The target was a sporulation protein from Bacillaceae, or possibly one domain of it. Its binding site was largely helical and rich in acidic side chains, and included an arginine and the phenylalanine that ended the chain.

Target sequence: MRTIDSTLNYLRESLVNHRDNDMTKQIEDKLQTNDFRNEEEFVKSLDQEEIEYLDSVVEQELNYARNAEDDVRVKQLREIYALLF

Starting sequence of the 93-residue minibinder: SKAKEIGEFAEEQLKKFIKKKEDDKEALNKVYKQIRDQESDAENDEEKIEMVKAIIEVVDKYIDQLPPEAKKRAKKFKKIAERVLDFLERRLQ

Predicted complex (target, then binder):
Amino acid sequence: MRTIDSTLNYLRESLVNHRDNDMTKQIEDKLQTNDFRNEEEFVKSLDQEEIEYLDSVVEQELNYARNAEDDVRVKQLREIYALLF
Amino acid sequence: SKAKEIGEFAEEQLKKFIKKKEDDKEALNKVYKQIRDQESDAENDEEKIEMVKAIIEVVDKYIDQLPPEAKKRAKKFKKIAERVLDFLERRLQ
Repeated sequence: MRTIDSTLNYLRESLVNHRDNDMTKQIEDKLQTNDFRNEEEFVKSLDQEEIEYLDSVVEQELNYARNAEDDVRVKQLREIYALLF
Repeated sequence: SKAKEIGEFAEEQLKKFIKKKEDDKEALNKVYKQIRDQESDAENDEEKIEMVKAIIEVVDKYIDQLPPEAKKRAKKFKKIAERVLDFLERRLQ
């Protein structure tokens, strides 16, 4: 049951499809080794290159969700965008 | 206002960067992180929208004075900011 959906969980799910990139591994390691309970805390831990990479990942995942007409996933991915700035 | 304050902060930081006449990626990345950290003081989406608009306006004002690599990074920063702005405005509707 997914009664605890968080923007960080949506981000983790988005990264699964991009694991062939070293930046994804870097960000996943940060998420795994740190107990970020607050999305703002996670974003503050990122440098600008990490932010730019996440933006590109979310853009790609959003295009997939739009093409699949998955409105719920589109809304979830948009929550990630609000965190990046 | 917080939008005025972050706009003045961003302008001061970009002017300092331009004055140094160095195309230092790490220095510019620190400026952007400082701007993002100050933007996190927003209390609601409407305030965040106004702060992000102020940041974009300042970046546009100075982007042509940036050295080539800093200009590339400023374009990426602006693109991300514009995308965030679009999604925040949609969330308010």

All structures and outcomes came from a model that predicted each complex and scored its interface, with nothing measured in the lab. Each candidate was made by mutating the current lead, initially the starting binder, and was compared with it.

The first candidate changed lysine 76 to arginine and phenylalanine 77 to isoleucine, in helix 4. The original residues lay against the target's Glu52 and Phe85, respectively. It was a poorer predicted binder and was set aside. The model could not place it reliably; losing an aromatic partner for Phe85 may have mattered, but the mutations were not separated.

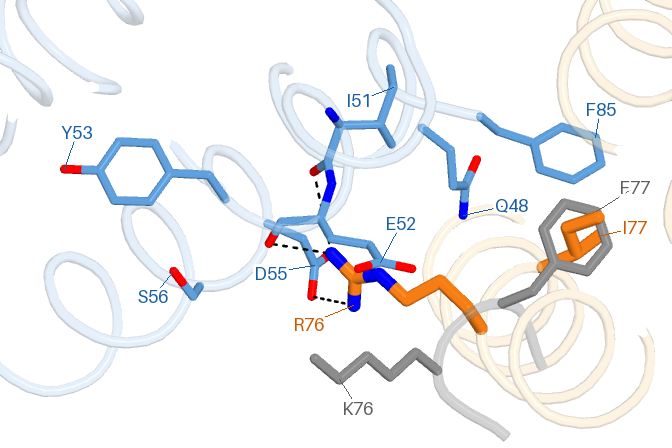
Lysine 76 to arginine and phenylalanine 77 to isoleucine, with old side chains gray, new ones orange and target residues, including Glu52 and Phe85, blue. Each close-up shows one of several predicted models, with close polar atoms joined by dashes; the text follows the consensus of the predictions, so the two can differ.

Phenylalanine 87 to valine altered a helix 4 residue that rested on the target's Arg78. The modelled interaction got stronger, and this became the current lead. Val87 touched both Arg78 and Ala82 of the target, while the binder's Asp86 gained a salt bridge to Arg78. The smaller side chain probably allowed a closer fit.

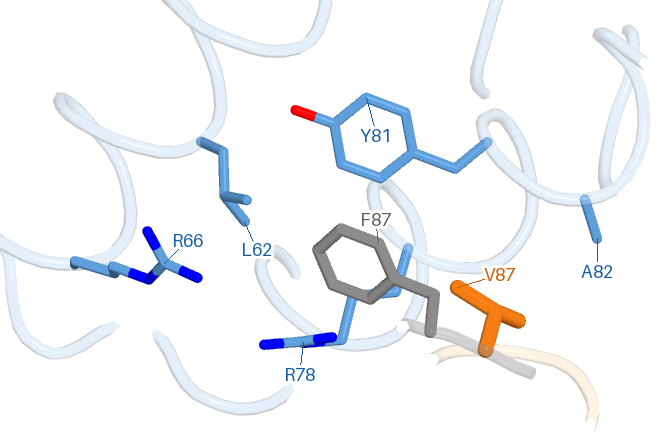
Phenylalanine 87 to valine, with target Arg78, Tyr81 and Ala82.

Next came lysine 48 to tryptophan, in helix 3, with arginine 83 to tyrosine, in helix 4. Lys48 had hydrogen-bonded to the target backbone at Ala82 and Phe85; Arg83 had paired with target Asp55 and Glu59 and touched Tyr81. Inferior by the score, the candidate was dropped. The binder sat differently, with Trp48 lacking a steady contact and Tyr83 meeting target Leu62, Asn63 and Arg66. Removing positive charges plausibly loosened its hold on this acidic site.

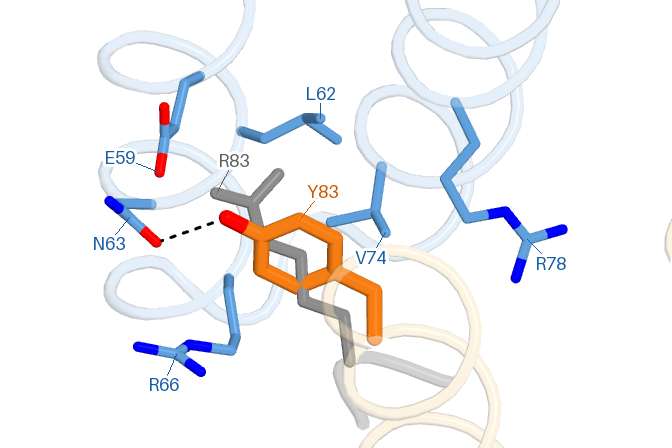
Arginine 83 to tyrosine, with the old binder superimposed on the new pose, beside target Leu62, Asn63 and Arg66.

Arginine 90 to aspartate reversed a helix 4 charge close to the target's Arg78. The result was a better predicted binder, and the mutation was kept. Asp90 formed a salt bridge with Arg78, apparently turning repulsion into attraction.

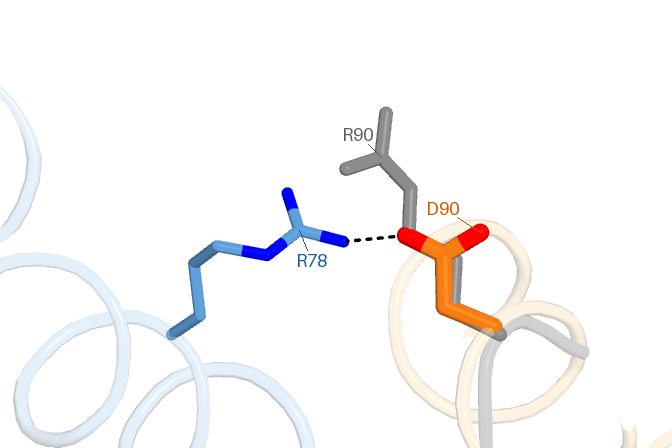
Arginine 90 to aspartate, with target Arg78.

In helix 2, arginine 36 to asparagine shortened a side chain that hydrogen-bonded to the target's Gln48 and Leu46 backbone and lay against Ile51 and Phe85. By the model, this candidate was far less likely to bind, and it was discarded. No dependable arrangement emerged. Asparagine presumably lacked the reach to serve both polar and nonpolar partners.

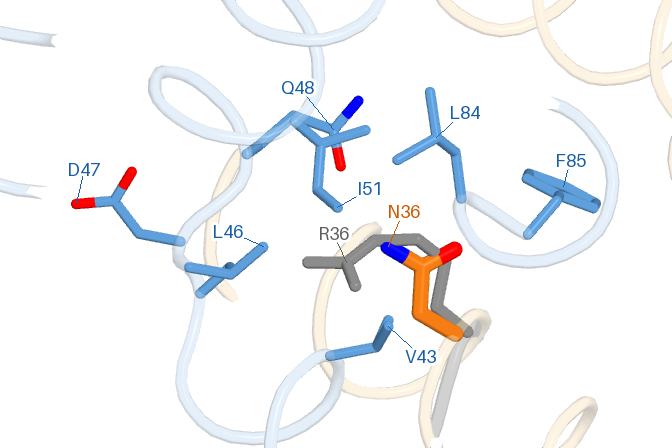
Arginine 36 to asparagine, superimposed on the earlier pose, with target Leu46, Gln48, Ile51 and Phe85.

Lysine 76 to leucine was paired with arginine 91 to asparagine, also in helix 4. Lys76 had touched target Glu52, and Arg91 had formed a salt bridge with target Glu79. The modelled interaction got much weaker, so neither was retained. Leu76 touched target Glu52 and Asp55, but Asn91 had no steady partner, and neighbouring contacts shifted. The lost salt bridge was a plausible, unisolated cause.

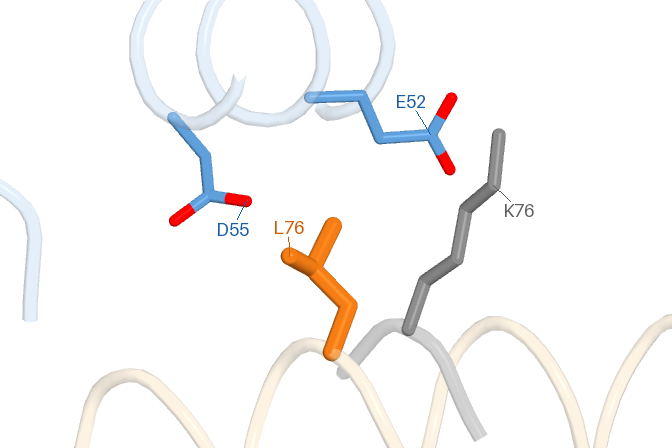
Lysine 76 to leucine, with target Glu52 and Asp55.

Lysine 76 to isoleucine, alone, again replaced the side chain resting on target Glu52. The score scarcely moved, and the current lead stood. Ile76 kept that contact, and the binder's Glu39 now touched target Phe85. Position 76 seemed not to need a charge, which cast more suspicion on the earlier loss of Arg91.

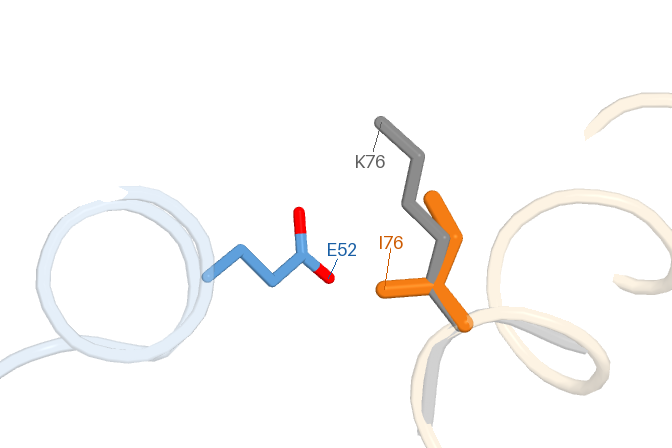
Lysine 76 to isoleucine, with target Glu52.

Valine 84 to alanine trimmed a helix 4 residue in contact with the target's Ala82 and Phe85. Far superior by the score, this candidate became the current lead. Ala84 still touched Phe85, the binder's Glu39 and Ile80 joined it, and Ile80 also reached target Ile51, although binder Arg83 lost a hydrogen bond to target Tyr81. Valine's branched side chain had probably held the surfaces apart.

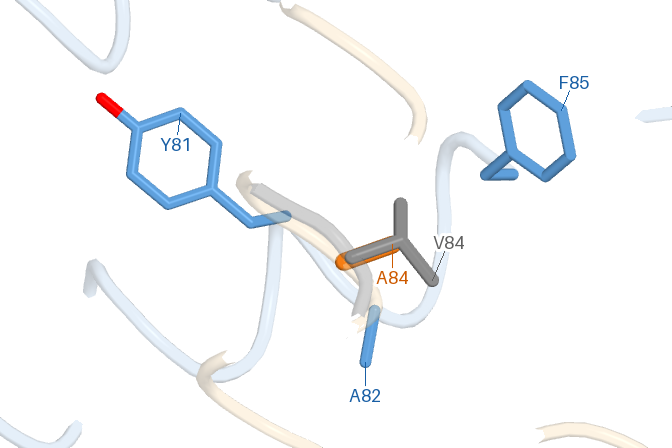
Valine 84 to alanine, with target Tyr81, Ala82 and Phe85.

Tyrosine 32 to phenylalanine and glutamate 39 to alanine were made together in helix 2, where the old residues touched target Gln48 and Phe85, respectively. The model rated this candidate more likely to bind, and both were carried forward. Those contacts persisted, and the binder's Asp37 and Asp41 engaged target Lys44, though some backbone hydrogen bonds were lost. Removing a charge beside Phe85 may have helped, but neither mutation could be credited alone.

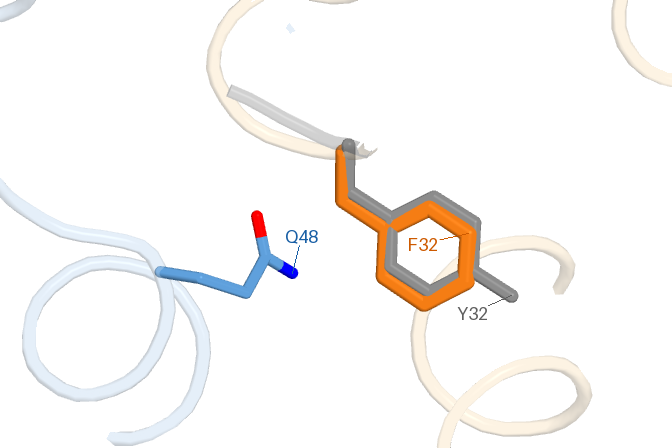
Tyrosine 32 to phenylalanine, with target Gln48.

Arginine 83 to lysine exchanged the helix 4 partner of target Asp55, Glu59 and Tyr81. Predicted binding was about the same, and arginine stayed. Lys83 preserved the salt bridges and the Tyr81 contact, suggesting that either long, positive side chain served.

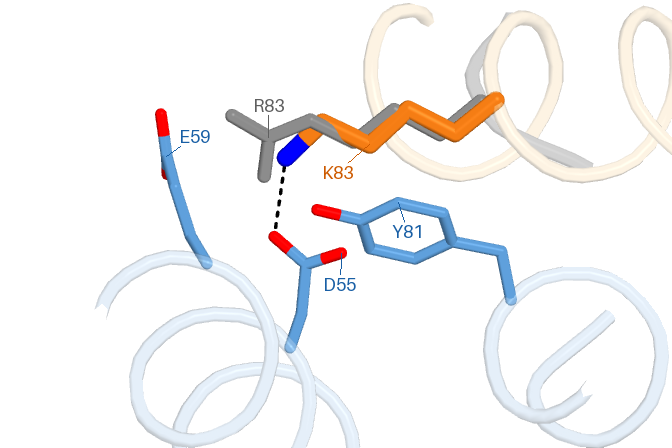
Arginine 83 to lysine, with target Asp55, Glu59 and Tyr81.

Another candidate combined lysine 33 to alanine, in helix 2, with lysine 76 to arginine. Lys33 had hydrogen-bonded to the target's Lys44 backbone, and Lys76 had touched its Glu52. The score was essentially level, and neither was adopted. Ala33 only grazed target Gln48 and the Lys44 contacts disappeared, while Arg76 gained a salt bridge to target Asp55 and a hydrogen bond to the Glu52 backbone. Gains and losses may have cancelled.

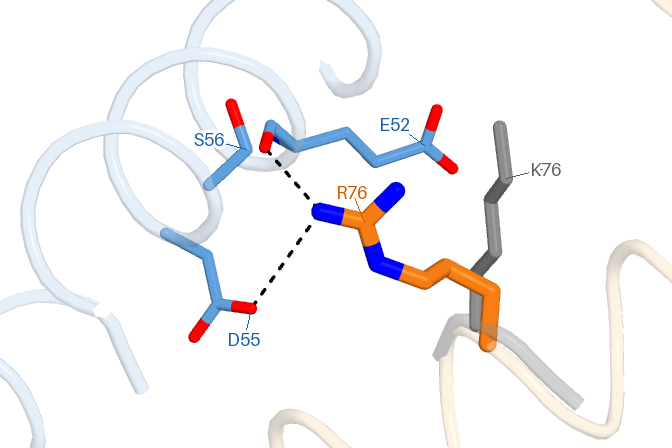
Lysine 76 to arginine, with target Glu52, Asp55 and Ser56.

Serine 40 to glycine, in helix 2, accompanied isoleucine 80 to arginine, in helix 4. Ser40 had hydrogen-bonded to target Glu40 and Lys44; Ile80 had lain against target Ile51, Glu52 and Asp55. This was a poorer predicted binder and was not kept. Gly40 made only faint contact, while Arg80 reached target Asp55, Leu84 and Phe85, and the binder's Phe32 and Ala39 lost their contacts. Either the missing hydroxyl or arginine's length could have unsettled the fit.

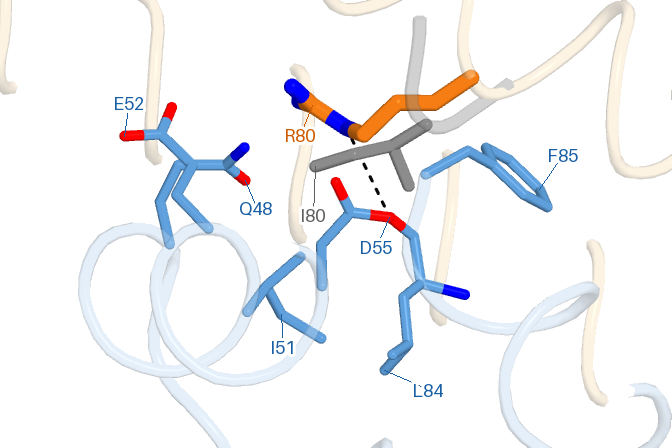
Isoleucine 80 to arginine, with target Ile51, Asp55, Leu84 and Phe85.

Aspartate 86 to glutamate lengthened a helix 4 side chain paired with target Arg78. The modelled interaction hardly changed, and aspartate remained. Glu86 merely brushed Arg78, so this salt bridge seemed dispensable, perhaps because the binder's Asp90 also supplied one.

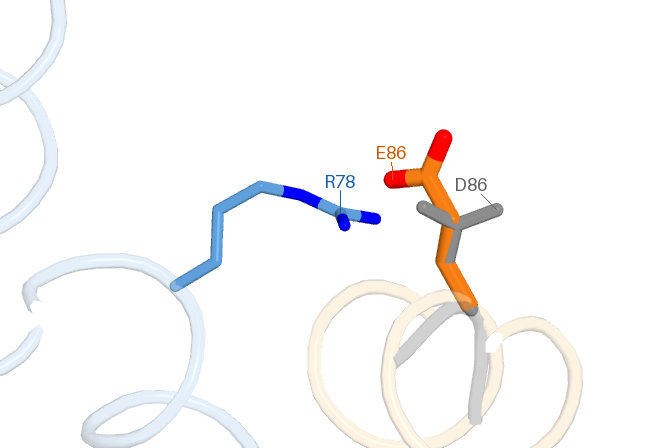
Aspartate 86 to glutamate, with target Arg78.

Phenylalanine 32 to leucine removed the helix 2 ring lying against target Gln48. The candidate was comparable by the score and did not replace the current lead. Leu32 held the contact, and binder Arg36 regained its hydrogen bond to the target's Leu46 backbone. An aromatic ring appeared unnecessary here.

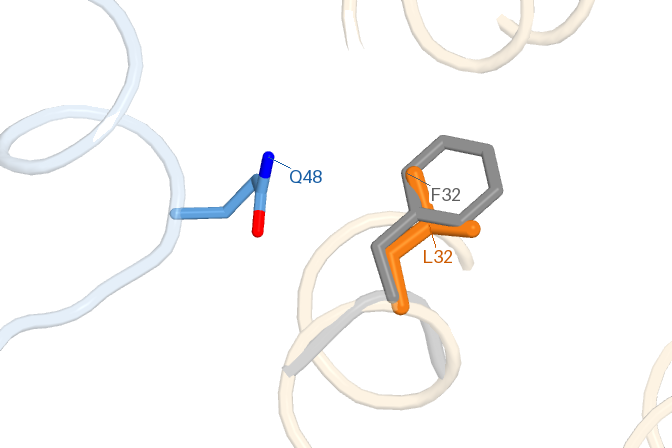
Phenylalanine 32 to leucine, with target Gln48.

Phenylalanine 32 to serine and alanine 84 to valine changed residues touching target Gln48 and Phe85, respectively. The pair gave a far poorer predicted binder and was rejected. Ser32 scarcely reached Gln48, and Val84 met target Ala82 instead of Phe85. The earlier single mutation at position 84 pointed to crowding by valine, although serine may have contributed.

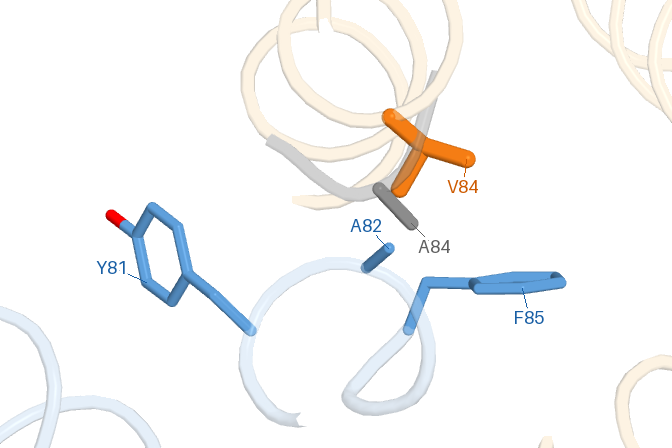
Alanine 84 to valine, with target Tyr81, Ala82 and Phe85.

Lysine 48 to phenylalanine replaced the helix 3 residue hydrogen-bonded to the backbone of target Phe85. The modelled interaction got much weaker, and lysine was retained. Phe48 lay against Phe85, but the binder's Phe32, Asp37 and Ala39 lost their contacts. A ring apparently could not replace a charged hydrogen-bond donor at the end of the target chain.

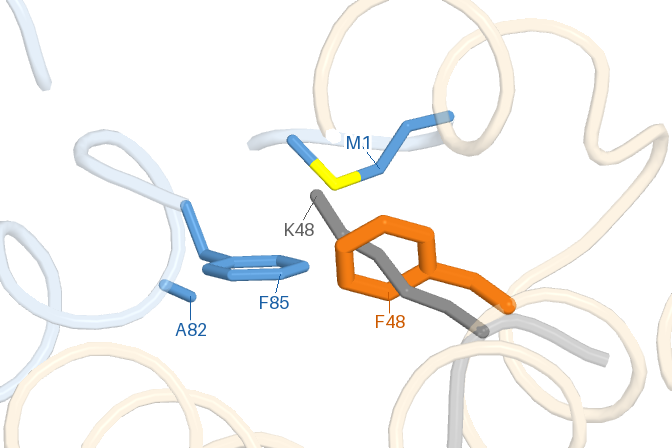
Lysine 48 to phenylalanine, with target Met1, Ala82 and Phe85.

The best design overall, a far better predicted binder than the start, carried tyrosine 32 to phenylalanine, glutamate 39 to alanine, valine 84 to alanine, phenylalanine 87 to valine and arginine 90 to aspartate.

Its sequence was: SKAKEIGEFAEEQLKKFIKKKEDDKEALNKVFKQIRDQASDAENDEEKIEMVKAIIEVVDKYIDQLPPEAKKRAKKFKKIAERALDVLEDRLQ

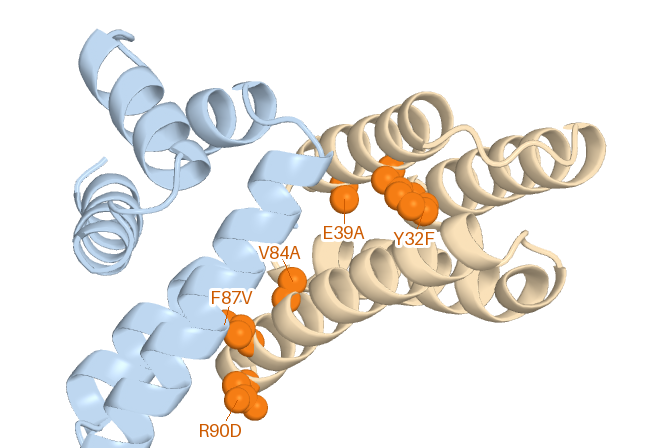
The final complex, with the target pale blue, the binder pale orange and side chains that differ from the start as orange spheres.

The predictions favored a binder that enclosed the target's Phe85 without crowding it, using Ala39, Val52, Ile55, Phe77, Ala81 and Ala84, with a compact valine at position 87. Around this patch, they favored a long arginine at binder position 36 and a hydrogen-bonding lysine at 48. Charges were best matched locally: arginine or lysine at 83 for target Asp55 and Glu59, aspartate at 90 for target Arg78, and probably arginine at 91 for target Glu79. Binder positions 32, 76 and 86 tolerated some substitution. The predictions argued against valine at 84, a short side chain at 36, an aromatic ring at 48 and a positive charge at 90.